A minibinder for the TorA specific chaperone of Cohaesibacter

The surface we are looking at belongs to the TorA specific chaperone from Cohaesibacter. It is mostly helical, with hydrophobic side chains flanked by acidic ones and a loop at its edge. An 83-residue minibinder covered it with its first helix, assisted by a loop, a strand and two further helices. Nothing here was measured at the bench: structures and binding effects alike were computed.

The target sequence: MNKPLSPNVSQDMVETHSPAEESAGNNEEADTRRAVIYRWLGSLFARELSPDMLAAYDTEEGQAFLDLLMETDETLFAELRRFVDPNEASAQAIDALGGDFSRLFLGAGGRHSAPPYQSAYEGEHGRLYGDATGRMTVVLRDLGMQLPDDFPEPADHISIQLDVMALLAQTASQEQQIAFIDTHLIPWLPAFAERCKAFDHNGFYAAASAALVAMIEIDRDRLEKSLDPKK

The starting binder, our first parent sequence: MRKLNRREKRLLIIFFAVIILLIAMPKDDKAVKIRNLPDGEKMDIEIDPSEFSDEKVKELLEKSKSMTPEEREKFLRKLEKKN

Computed backbone of the complex, before any changes:
Amino acid sequence: MNKPLSPNVSQDMVETHSPAEESAGNNEEADTRRAVIYRWLGSLFARELSPDMLAAYDTEEGQAFLDLLMETDETLFAELRRFVDPNEASAQAIDALGGDFSRLFLGAGGRHSAPPYQSAYEGEHGRLYGDATGRMTVVLRDLGMQLPDDFPEPADHISIQLDVMALLAQTASQEQQIAFIDTHLIPWLPAFAERCKAFDHNGFYAAASAALVAMIEIDRDRLEKSLDPKK
Amino acid sequence: MRKLNRREKRLLIIFFAVIILLIAMPKDDKAVKIRNLPDGEKMDIEIDPSEFSDEKVKELLEKSKSMTPEEREKFLRKLEKKN
Repeated sequence: MNKPLSPNVSQDMVETHSPAEESAGNNEEADTRRAVIYRWLGSLFARELSPDMLAAYDTEEGQAFLDLLMETDETLFAELRRFVDPNEASAQAIDALGGDFSRLFLGAGGRHSAPPYQSAYEGEHGRLYGDATGRMTVVLRDLGMQLPDDFPEPADHISIQLDVMALLAQTASQEQQIAFIDTHLIPWLPAFAERCKAFDHNGFYAAASAALVAMIEIDRDRLEKSLDPKK
Repeated sequence: MRKLNRREKRLLIIFFAVIILLIAMPKDDKAVKIRNLPDGEKMDIEIDPSEFSDEKVKELLEKSKSMTPEEREKFLRKLEKKN
């Protein structure tokens, strides 16, 4: 009568490993990877690279992360690795990348810049605190997230949007993730990446924004196919 | 020379993610959650940046160069969500 609970030798353990349970386990691992990478990409646009941040790549954990990027998609991440990996010839002076950050994202470049917030790309005259800002304020409130008190940028800043995407990757349904991508990321990030490509002098932020857009498009396609495998 | 197993790799990657967030985040932020699912274990990490001054983060980064996997895991578990 009394089979031990399923852990010993149960053929039921094999049979209870349904496709849904195996898919959920693999999805959780992949979702954690996606979340870590989105938060990392967001950090690149949140602050300029610092000596401490560059030193973090010269650790066992930093090298493991760079290896994860290459395992995930070498085409997208190899160029970024060349800039930040101390073992690569292209790892370079922080001052040059700090200059790019200021010109592209902090307004020092004027019209030769890439404002890192969605409202700058909406309407004919893009401006801070537009409709995109209001939408993101609602998203943050509904998720129980708060902006840092001293964060100087609006709620629709790319780094905040990517923190939300990272959270949704681990907590939200596929439909909710697609809805966020379609409302808050895809409408403007391709244009953002084109401006980075046009105005980035050293190529790091052009590579980072291109990798981000490609990753979002790949994820959106994968999420959509999961909902409707025939497409 | 020993290759890291999957659990050790995930601990390293999560540790790196925590380090980057501590460096990048404003110190008066309330808290940030990283949900983590190492092989065979779940670890819900909650970061309170106000507990990590810039000096503490720099010391942690220097110490991380010589941390053992056990020391990294102990650090991450201190950040684990309670209850």

We begin with L12A, in the binder's first helix, where leucine lay against target E60, E61 and A64. Carrying this replacement, the binder was predicted to bind less well than the parent sequence. It could not be placed reliably, so lost packing is only a possible explanation.

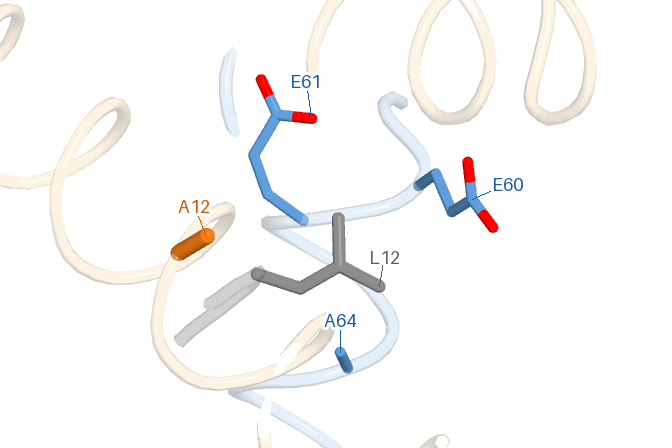
L12A overlaid on the parent pose near target E60, E61 and A64, with the old side chain gray, the new one orange and target residues blue. In every panel, a dashed line is a polar contact in that particular model; the discussion ignores those that don't recur across predictions.

Next came D28G/K33L. The binder's loop residue D28 sat against the similarly charged target D150, while K33, on the first strand, made a backbone hydrogen bond to target R39. This mutant's modelled binding was stronger, and it became the parent sequence. G28 grazed target P148, L33 rested on R39, and the pose shifted. Binder A24, P26 and V32 gained contacts with target S43, F151 and R39 respectively, while a few others lapsed. Relief of charge repulsion may have helped, though neither replacement was tried alone.

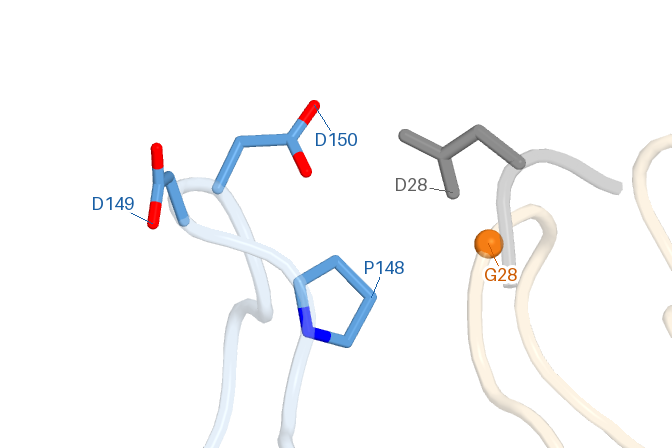
D28G beside target P148, D149 and D150.

D29H/K65L changed a loop aspartate near target D163 and a second-helix lysine without steady target contact. The predicted binding outlook was strongly negative. No dependable pose emerged to explain why, but removing an acid near another acid was evidently no guarantee of improvement.

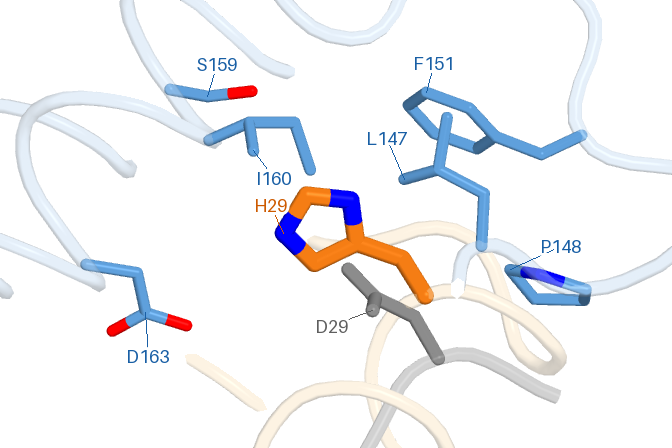
D29H near target P148, F151 and D163.

In I19A/N36R, the old isoleucine brushed target A56 and the asparagine leaned on target E28. With this pair, computed binding was greatly impaired. The binder's position was uncertain, and the blame could not be divided.

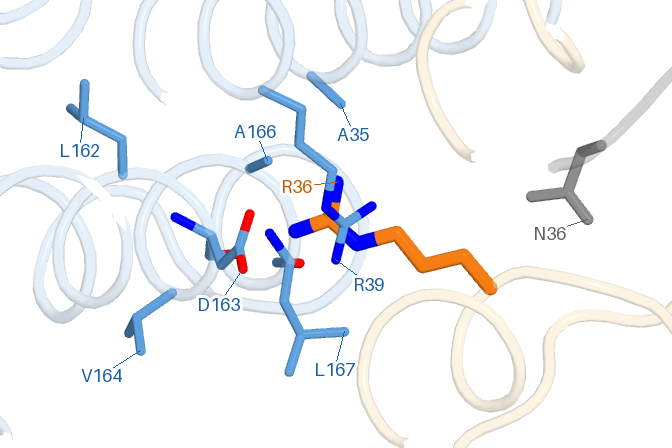
N36R overlaid on the parent pose near target A35, R39 and D163.

F16N/V32Q replaced a phenylalanine nestled among target A56, Y57, E61, G62 and F65, and a valine with a backbone hydrogen bond to R39. Here binding was expected to be far weaker than that of the parent sequence. There was no trustworthy pose, although a small polar asparagine would plausibly fill that largely hydrophobic pocket poorly.

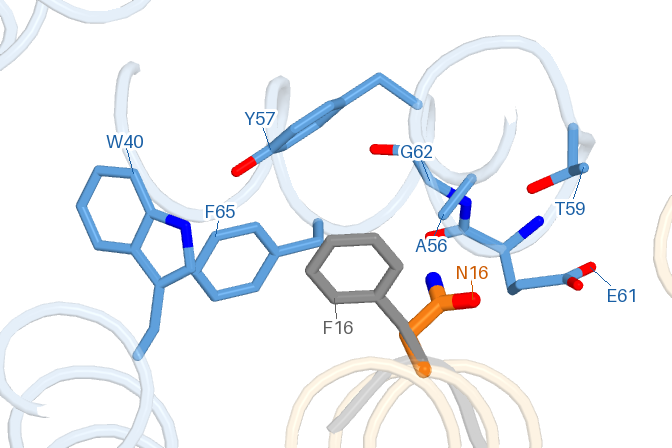
F16N overlaid on the parent pose among target A56, Y57, E61 and F65.

L21F/G28D enlarged a leucine touching target R39 and restored aspartate where glycine skimmed P148. The outlook for predicted binding was much worse, with no convincing placement. Crowding at R39 or renewed repulsion from target D150 could have contributed.

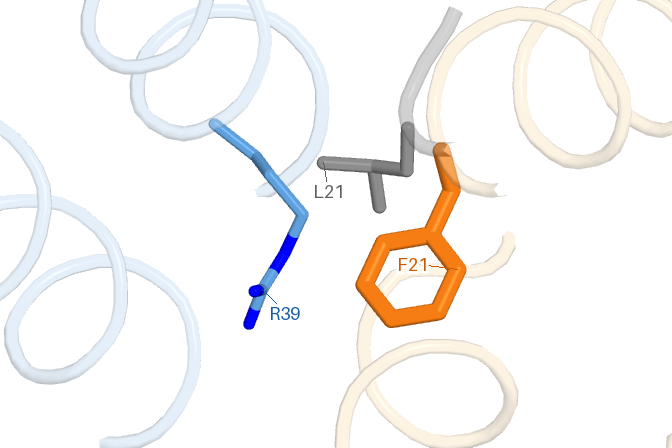
L21F beside target R39.

F15P altered a first-helix phenylalanine that rested on target E61. Carrying proline there, the binder was impaired in modelled binding. P15 hardly reached E61, and binder S64 lost its hydrogen bond to that glutamate, although R72 gained a salt bridge to it. Proline offers less surface and lacks a backbone amide hydrogen, so it probably cost both packing and helix regularity.

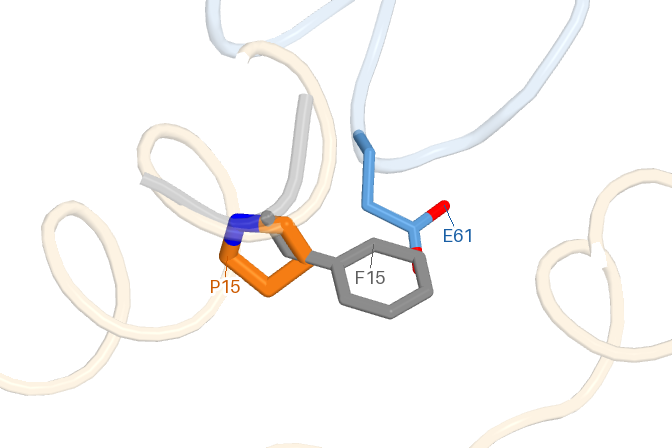
F15P beside target E61.

R6V removed an arginine that hydrogen-bonded to target N26 and formed a salt bridge with E29. This mutant's predicted binding was on par with that of the parent sequence, which was retained. Valine scarcely met E29, while binder R72 gained a salt bridge to target E61. The arginine's contacts were perhaps dispensable, or compensated for.

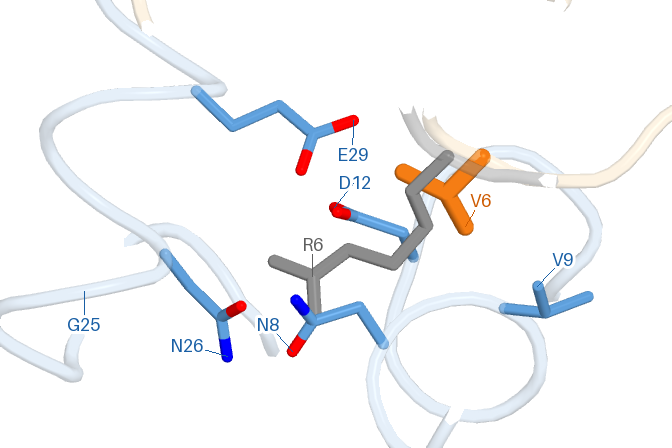
R6V near target N26 and E29.

L12Y/F16L exchanged the leucine beside target E60, E61 and A64 and the phenylalanine in the Y57 and F65 pocket. The computed outlook was sharply negative. Without a credible pose, we can only suspect that tyrosine was too bulky, leucine too small, or both.

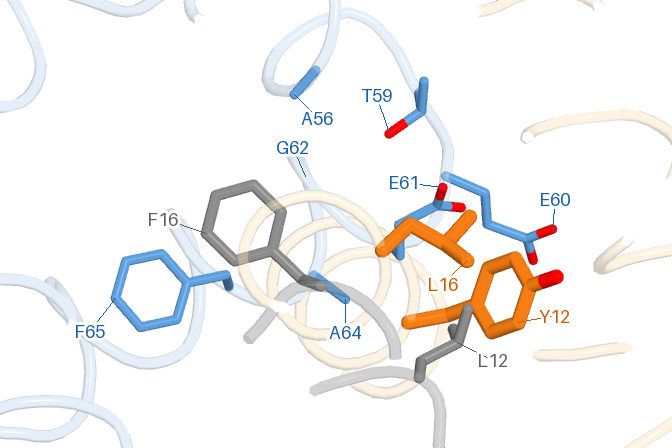
L12Y/F16L overlaid on the parent pose near target E60, E61, A64 and F65.

I13V/F16N changed the same phenylalanine and shortened an isoleucine touching target V36 and L68. With these replacements, the binder was predicted to bind far more weakly and found no well-defined position. Losing hydrophobic bulk on successive helical turns was a likely cause.

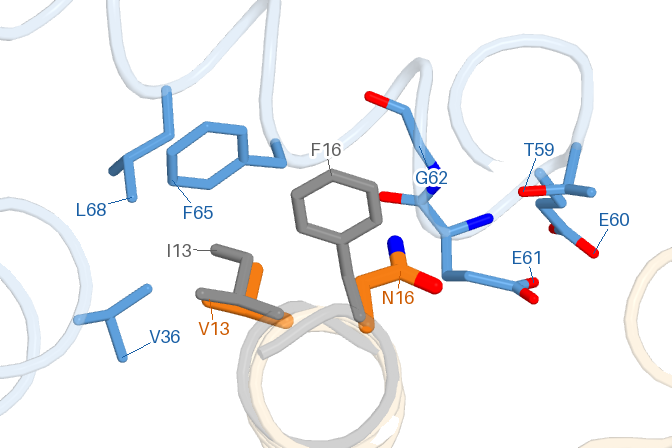
I13V/F16N overlaid on the parent pose near target V36, F65 and L68.

F15E/R35E introduced two acids. F15 had lain on target E61; the strand residue R35 had touched target T32 and hydrogen-bonded to Q170, close to the positive R39. Modelled binding was weaker than that of the parent sequence. The binder sat differently, with E15 forming salt bridges to target R33 and R222, and E35 meeting Q146 and P148. The new charges may have favored this other arrangement without making up for the old one.

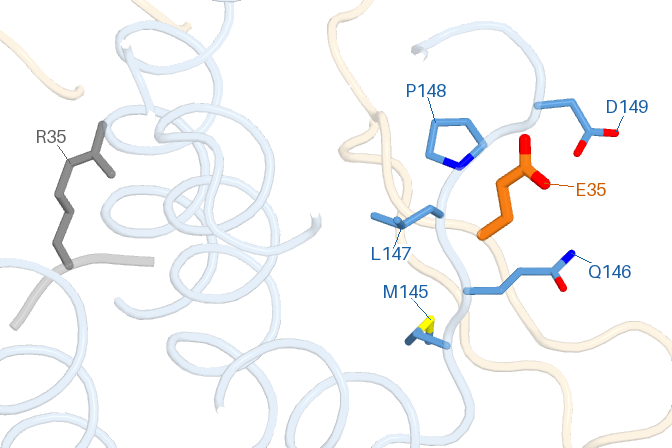
R35E near target Q146 and P148, with the old binder overlaid on the new pose.

L12A/I23M trimmed the leucine against target E60, E61 and A64 and replaced a first-helix isoleucine against D52 and M53. The predicted outlook was positive, and this became the parent sequence. A12 still touched E61, and M23 kept both neighbors. Binder L4 reached target E60 and R72 bridged to E61, while I13 and A17 left target V36. Flexible methionine may have fitted better, but L12A had been unfavorable alone in a different parent, so we cannot assign the credit.

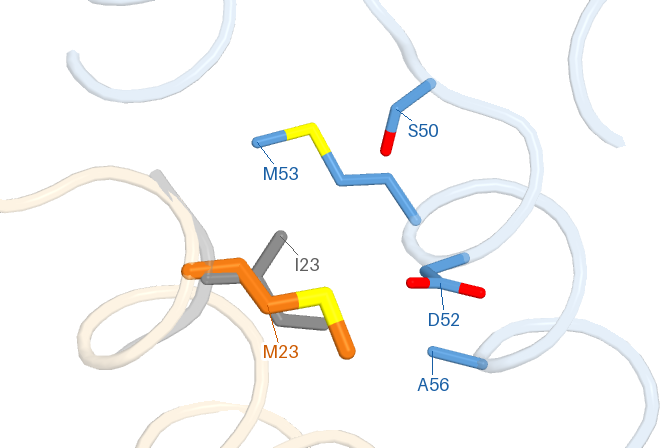
I23M near target D52, M53 and A56.

F16W/P38K enlarged the pocket phenylalanine and replaced a loop proline that just reached target E29. Carrying both, the binder was severely impaired in computed binding. Tryptophan kept the pocket contacts, added target W40 and hydrogen-bonded to the A56 backbone. K38 had no steady partner, and binder S64 lost its bond to target E61. These contacts did not readily explain so large a drop; pocket strain or a loosened loop might have.

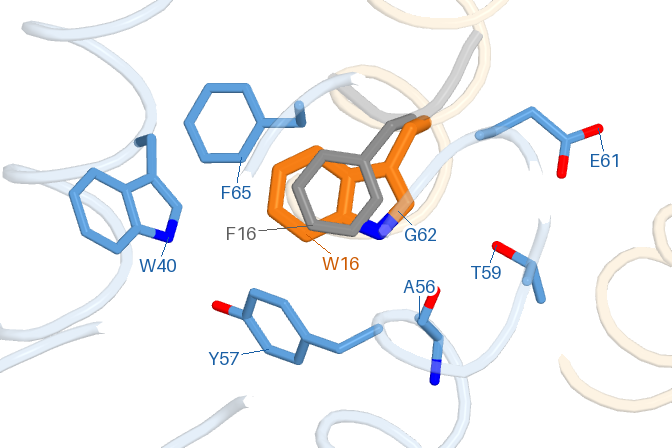
F16W among target W40, A56, Y57 and F65.

R35A shortened the strand arginine, which now lay on target V36 and bonded to Q170, still near R39. This mutant's binding was predicted to be stronger, making it the parent sequence. Alanine had no lasting target contact, but binder L33 moved from target R39 to V36, and K42 formed a salt bridge with target E28. Removing a bulky positive group beside R39 plausibly let the strand settle. Glutamate had also removed that charge, but it was larger, acidic and accompanied by F15E.

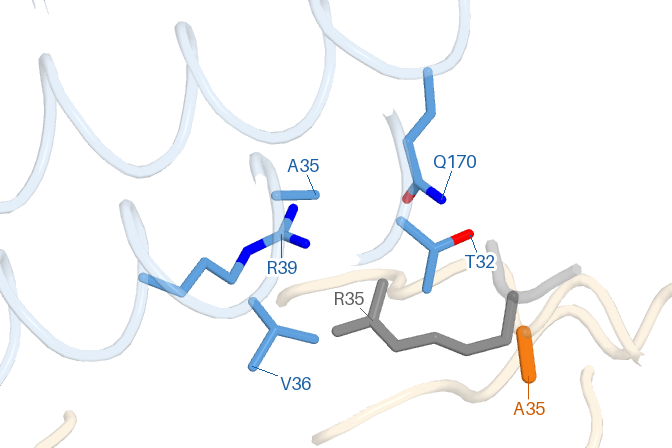
R35A near target V36, R39 and Q170.

R10F/D29G replaced a first-helix arginine paired with target E29 and the loop aspartate resting on target F151 near D163. The modelled outlook was neutral, and the parent sequence stayed. F10 lay across target E29, T32 and R33, G29 only brushed F151, and binder K42 lost its salt bridge. New packing may have roughly offset the lost charge pairs.

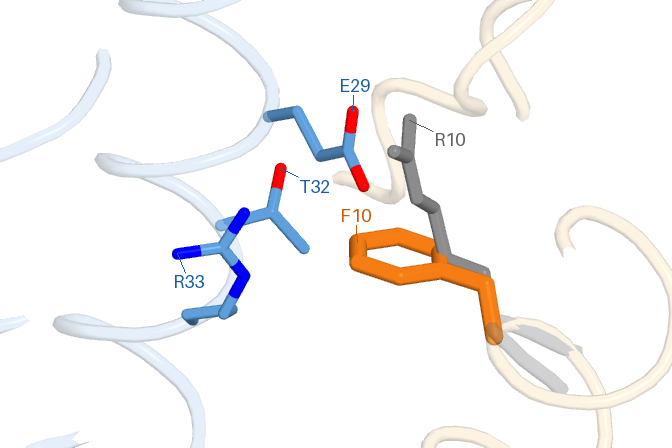
R10F beside target E29, T32 and R33.

The best design overall therefore carried L12A/I23M/D28G/K33L/R35A. It was predicted to bind far better than the start, with a confidently modelled interface.

Its sequence: MRKLNRREKRLAIIFFAVIILLMAMPKGDKAVLIANLPDGEKMDIEIDPSEFSDEKVKELLEKSKSMTPEEREKFLRKLEKKN

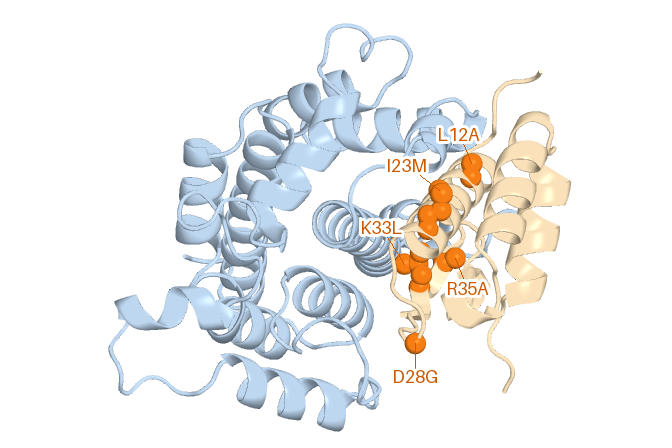
The whole final complex, with the target pale blue, the binder pale orange and side chains differing from the start as orange spheres.

So what did this target want? The predictions favored a hydrophobic first helix on the binder: F16 in the target's Y57 and F65 pocket, I13 against L68, F15 on E61, and M23 over D52 and M53, together with a small A12. Every mutant changing F16 fared far worse, though each carried a second replacement. Around that core, binder L61 covered target A55 and A56, S64 and R72 offered polar partners to E61, and basic side chains met E28 and E29, although R6 appeared replaceable.

The predictions also favored binder G28 with L33, and a small, neutral residue at 35. They argued against proline within the first helix, and suggested keeping acids away from target D150 and bulky positive groups away from target R39.